The target is a RelE/ParE family toxin of a type II toxin-antitoxin system from Maribellus.

Target sequence: MKLYVLKIHPFAESELMDARKWYNFQKENLGDEFIREVEAKLKQIISNPHRFRKIRSDVRVAVLKRFPFSVVFSIAESHVEIYSFFHHSRNPKIWKRRTK

Starting nanobody, numbered sequentially along the chain: QVQLQESGGGLVQAGGSLRLSCAVSGSTSNLIRMDWYRQAPGKQRELVASLFLSFPPSYADSVKGRFTITRDNAKNTVYLQMNSLKPEDTAVYYCHARRGGGGGSGGGEDYWGQGTQVTVSS

All structures and outcomes here come from computed predictions, not from measurements.

Variant 1 changes the starting binder by F to S at position 55 in CDR2 and G to A at position 100 in CDR3. F55 rests against a largely hydrophobic patch of target I8, L16, I35, V38, E39 and L42, while G100 has no steady contact. This form is predicted to grip the target less tightly, so the starting design remains the template, the best design so far. The pose shifts, S55 only grazes target E39 and L42, and A100 meets target E13 and M17. Losing the buried ring probably costs more than the new contacts repay.

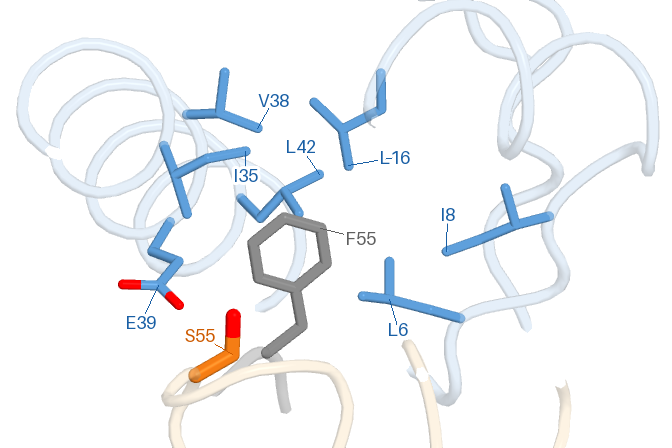
F to S at binder position 55, with the old side chain gray, the new one orange, and target residues including I8, L16, E39 and L42 blue. Dashes in these pictures mark polar contacts in a single prediction; the text follows the consensus of the predictions, so the two can differ.

Variant 2 repeats both replacements and adds F to L at position 52 in CDR2, where the ring lies against target E13 and M17. It is expected to bind far more weakly than the template, and is dropped. No reliable pose emerges. Only position 52 differs from variant 1, which suggests that this binder cannot spare both aromatic rings in its present setting.

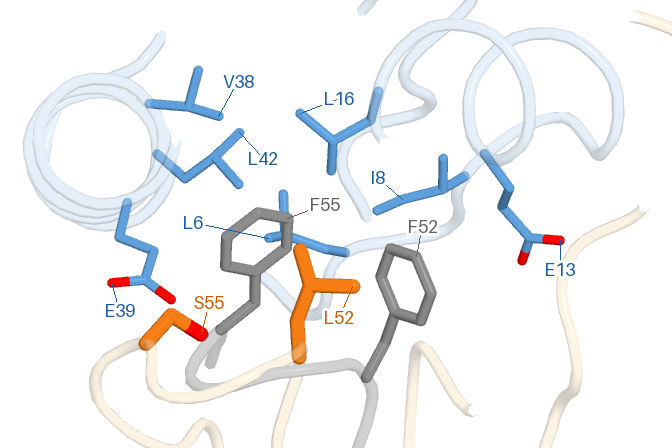
F to S at binder position 55 and F to L at 52, with target I8, E13, L16 and E39.

Variant 3 combines L to I at position 31 in CDR1, F to S at position 55, and P to V at position 56. L31 has no steady contact, F55 covers the hydrophobic patch, and P56 touches target L6, K43 and I46. With these replacements the modelled interaction is reinforced, and the variant becomes the template. The pose shifts: S55 hydrogen bonds to target E39 through both backbone and side chain, V56 lies against target E39 and L42, and binder F52 moves from target E13 and M17 to L42. I31 stays off the target. Removing proline may free the loop to use its serine, but no replacement here is tested alone.

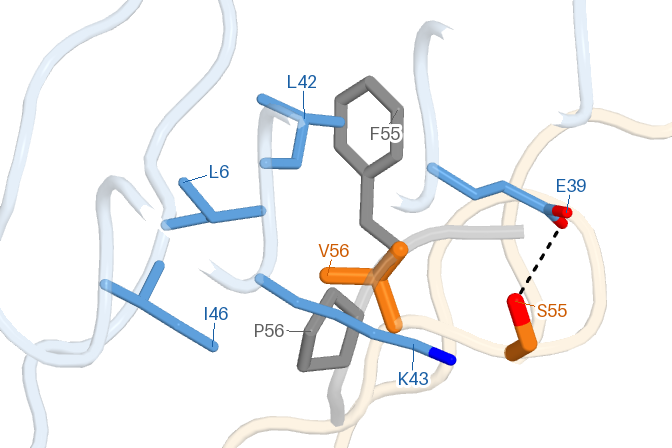
F to S at binder position 55 and P to V at 56 near target E39, L42 and K43, with the old binder laid onto the new pose.

Variant 4 makes a single replacement, G to A at position 100, a residue that still lacks steady contact. The alanine form is expected to hold the target more tightly and is the new template. Its methyl group settles against target E13 and M17, probably filling a small gap while steadying a glycine-rich loop. A replacement present in two weaker variants can thus be useful when tested alone on another template.

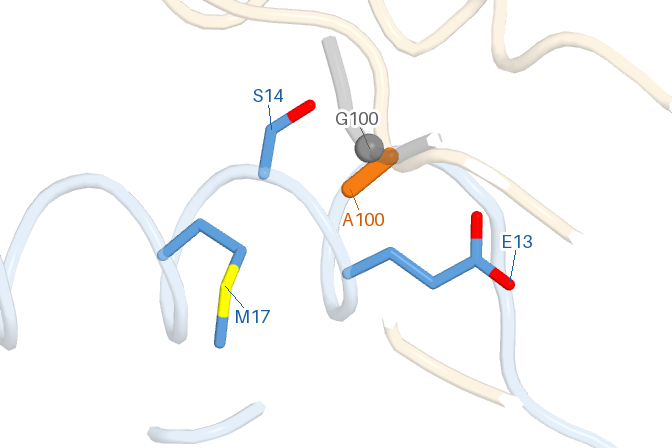
G to A at binder position 100, with target E13, S14 and M17.

Variant 5 has Y to M at position 59 in CDR2 and G to N at position 106 in CDR3. Y59 makes no steady contact, and G106 brushes target P10, F11 and S14. Predicted binding is on par with the template, which is kept. M59 grazes target V5, N106 leans on target F11, and the backbone of binder S105 bonds to target S14. These additions may be too peripheral to matter.

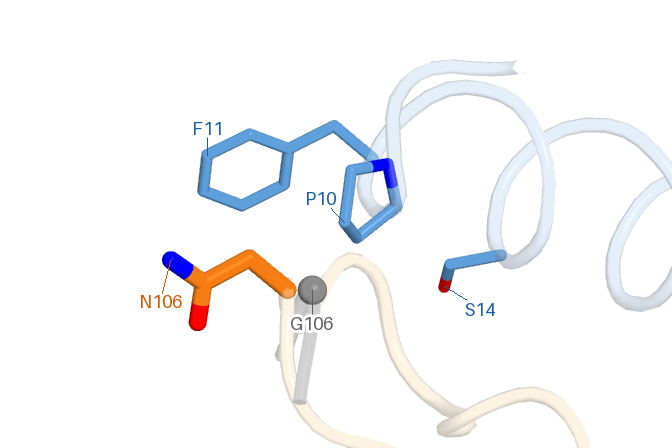
G to N at binder position 106, with target P10, F11 and S14.

Variant 6 brings L to H at position 53 in CDR2 and G to N at position 104 in CDR3. L53 nestles against target L16, I35 and E39, whereas G104 only skims target F11, S14 and D18. The pair undermines the predicted interaction and is set aside. H53 gains a hydrogen bond to target E39 but loses L16, and N104 makes only faint contact. A polar ring plausibly fits this site less well than leucine, though N104 may share the cost.

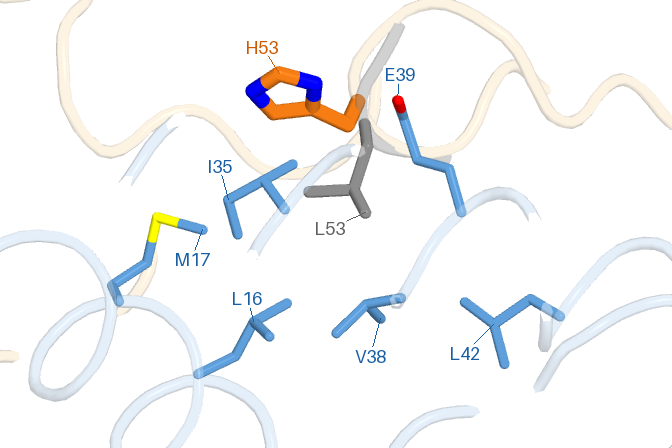
L to H at binder position 53, with target L16, I35 and E39.

Variant 7 carries S to A at position 58 in CDR2 and S to V at position 105 in CDR3. S58 sits against target V5, and S105 lightly touches target F11 and S14. This form is computed to grip about as tightly, so the template stands. A58 skims target L3, Y4 and V5, and V105 remains as loosely engaged as serine. Neither hydroxyl appears essential.

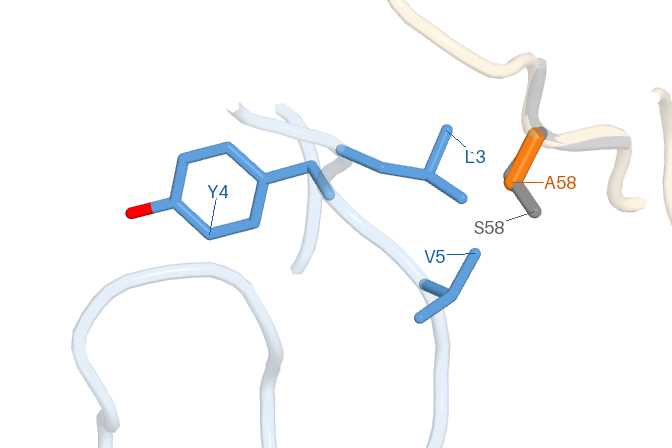
S to A at binder position 58, with target L3, Y4 and V5.

Variant 8 pairs F to L at position 52 with G to N at position 107 in CDR3. F52 now contacts target L6, I8, L16, L42 and F85, while G107 has no steady partner. The variant is predicted to bind more strongly, and it takes over as the template. L52 keeps only target I8, and N107 stays clear of the target, so the contacts do not explain the gain. Leucine may let CDR2 seat more comfortably, or asparagine may shape CDR3. In variant 2, the same leucine accompanied a lost pose, so its effect probably depends on its neighbours.

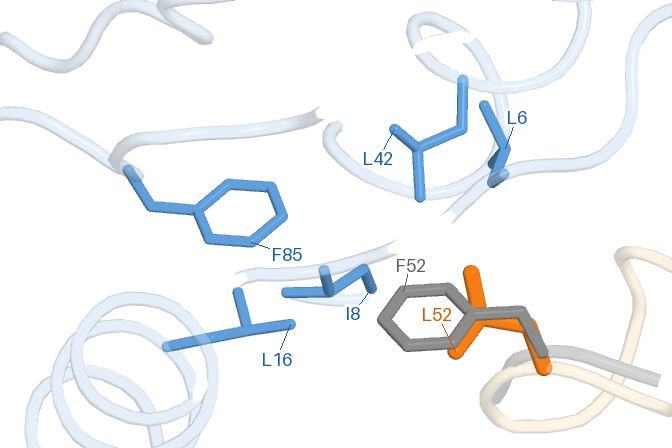
F to L at binder position 52, with target L6, I8, L16, L42 and F85.

Variant 9 introduces S to D at position 58 and R to E at position 99 in CDR3. Neither residue holds a steady contact in this template. The modelled interaction is essentially undisturbed, and the template is retained. D58 brushes target V5, E99 remains unengaged, and binder S55 gains a hydrogen bond to target K43. The added negative charge is probably tolerated because it lies outside the main contact surface.

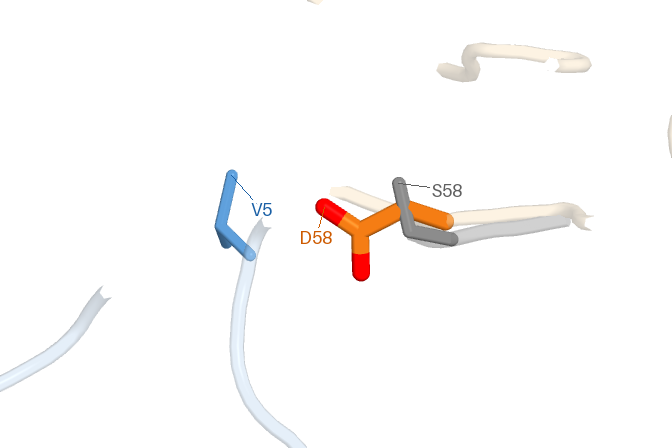
S to D at binder position 58, with target V5.

Variant 10 tests A to G at position 100, removing the methyl group that touches target E13 and M17. The glycine form is predicted to grip far less tightly and is discarded. G100 loses target M17 and scarcely reaches E13, and new contacts from binder L52 to target L6 and L42 do not compensate. Together with variant 4, this isolates the value of the alanine in both directions.

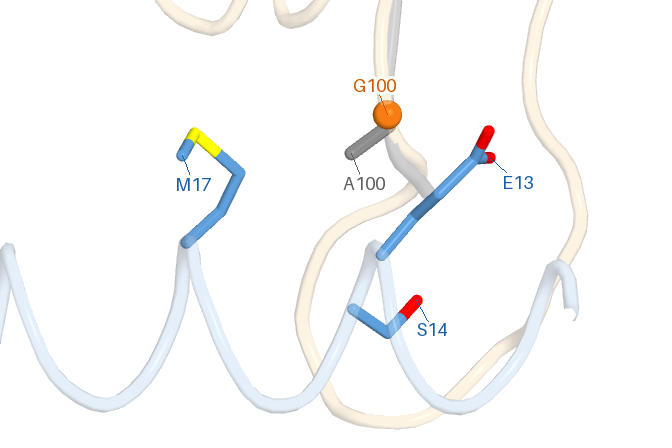
A to G at binder position 100, with target E13, S14 and M17.

Variant 11 makes the replacement L to E at position 53, where leucine contacts target L16, I35 and E39. It is expected to bind much more weakly than the template, which stays. E53 forms a salt bridge with target R20, but it loses L16 and sits close to the like charge of E39. Binder S54 also loses its hydrogen bonds to target E39, and S55 loses its backbone bond there. The salt bridge seems a poor trade for repulsion and a disrupted loop.

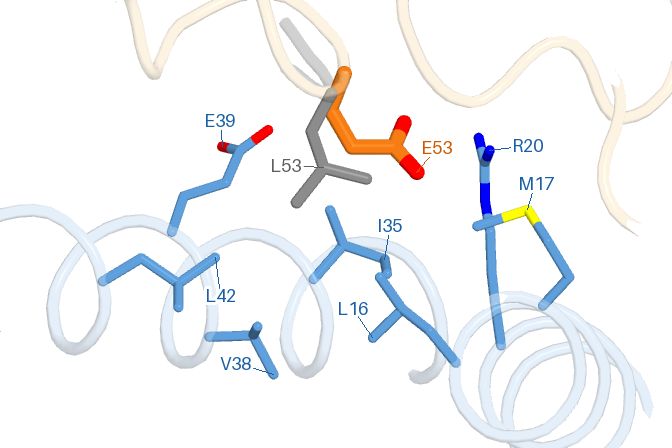
L to E at binder position 53, with target L16, R20, I35 and E39.

Variant 12 has S to V at position 55. The serine bonds to target E39 through its hydroxyl, and to E39 and K43 through its backbone. This replacement severely undermines the predicted interaction and is not kept. V55 touches the same target residues without hydrogen bonding, binder S54 loses its bonds to target E39, and binder L53 leaves target I35. Valine offers no hydroxyl to the carboxylate, and its branching may displace the neighbouring residues.

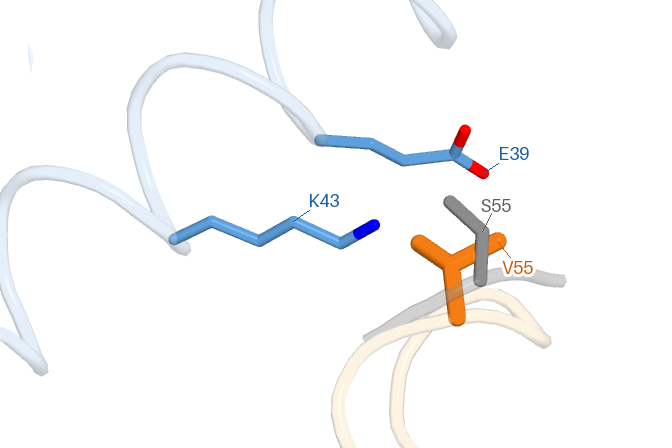
S to V at binder position 55, with target E39 and K43.

Variant 13 combines L to F at position 52, S to T at position 55, and G to P at position 106. L52 touches target I8, S55 bonds to target E39 and K43, and the G106 backbone bonds to target S14. This form is expected to grip less tightly, leaving the template in place. F52 adds target L16 and L42, while P106 trades its bond for contact with target P10 and F11. T55 keeps a side-chain bond to target E39 but loses its backbone bonds, and binder S54 no longer bonds to E39. The extra packing apparently fails to repay the lost bonds, though no single replacement can be blamed.

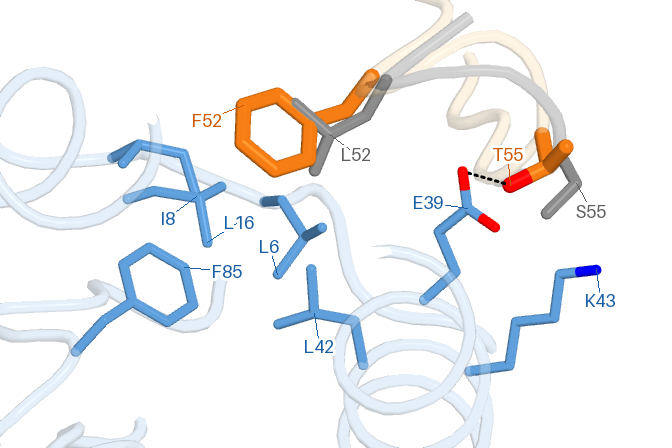
L to F at binder position 52 and S to T at 55, with target I8, L16, E39 and K43.

Variant 14 has L to F at position 53 and G to L at position 102 in CDR3. L53 lies against target L16, I35 and E39, and G102 skims target S14 and D18. Predicted binding is far weaker, so neither is carried forward. F53 keeps the leucine's partners, and both new side chains reach target M17. However, the bonds to target E39 from binder S54 and the S55 backbone disappear. The added bulk may push CDR2 out of position, suggesting that hydrophobicity alone is not enough.

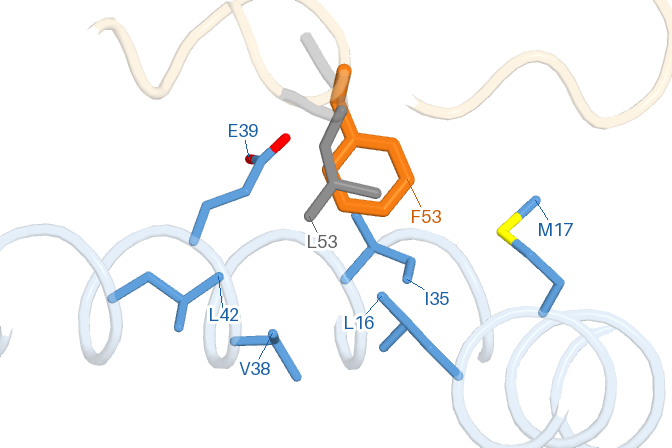
L to F at binder position 53, with target L16, M17, I35 and E39.

Variant 15 brings I to P at position 32 in CDR1 and G to S at position 106. I32 rests on target E13 and M17, and the G106 backbone bonds to target S14. The computed interaction is greatly undermined, and the template holds. P32 keeps the same partners, while S106 touches target F11 and loses the bond. These contacts hardly explain so large a drop. Proline may distort CDR1, but its effect is not isolated.

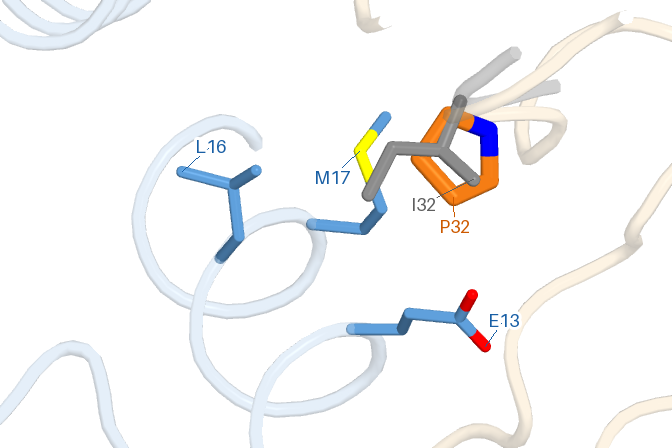
I to P at binder position 32, with target E13, L16 and M17.

Variant 16 pairs A to Q at position 100 with G to R at position 103 in CDR3. A100 contacts target E13 and M17, and the G103 backbone bonds to target D18. This form is predicted to hold less tightly and is dropped. Q100 adds a hydrogen bond to target E13 and contact with S14, while R103 keeps its backbone bond but approaches the like charge of target K21. Backbone bonds from binder G101 to target S14 and binder S55 to target K43 vanish. Crowding, repulsion or both could be responsible.

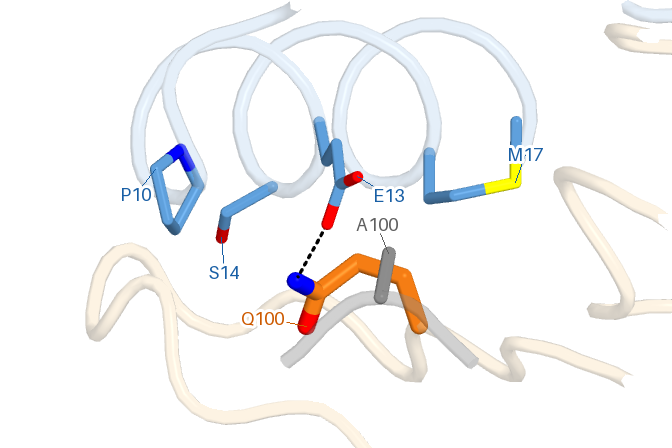
A to Q at binder position 100, with target E13, S14 and M17.

The best design overall is variant 8, with a confidently modelled interface and far stronger predicted binding than the start. It carries I31, L52, S55, V56, A100 and N107.

Final sequence: QVQLQESGGGLVQAGGSLRLSCAVSGSTSNIIRMDWYRQAPGKQRELVASLLLSSVPSYADSVKGRFTITRDNAKNTVYLQMNSLKPEDTAVYYCHARRAGGGGSGNGEDYWGQGTQVTVSS

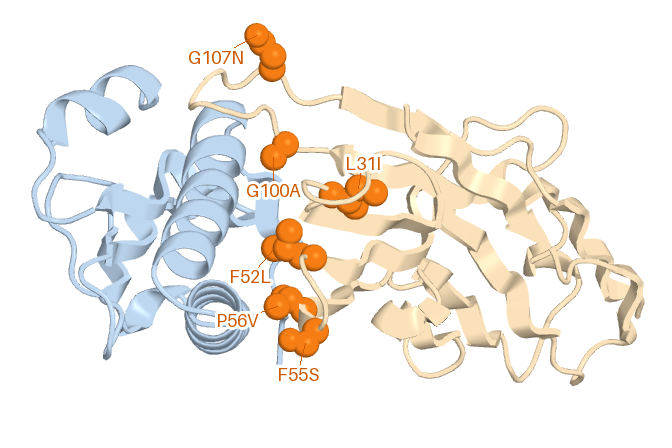
The final complex, with the target pale blue, the binder pale orange, and side chains that differ from the start as orange spheres.

For this target, the predictions favor a CDR2 that combines moderately sized nonpolar side chains with small hydrogen-bonding ones. Binder L52 meets target I8, L53 covers L16 and I35, and V56 lies against E39, L42 and K43. Between them, binder S54 and S55 bond to target E39, an arrangement disrupted in several of the variants predicted to be much weaker.

Along the target helix running through E13 to D18, the predictions favor a close fit. Binder I32 and A100 rest on target E13 and M17, binder R98 forms a salt bridge with E13, and binder glycines 101, 103, 104 and 106 offer their backbones to target S14 and D18. Binder positions 58, 59, 99 and 105 appear tolerant of the replacements tried.

The clearest things to avoid are glycine at binder position 100, glutamate at 53 and valine at 55. Evidence from combined replacements also argues against rings at 53, proline at 32, and long side chains at 100, 102 or 103. An added contact is unlikely to improve predicted binding if it costs the hydrogen bonds to target E39.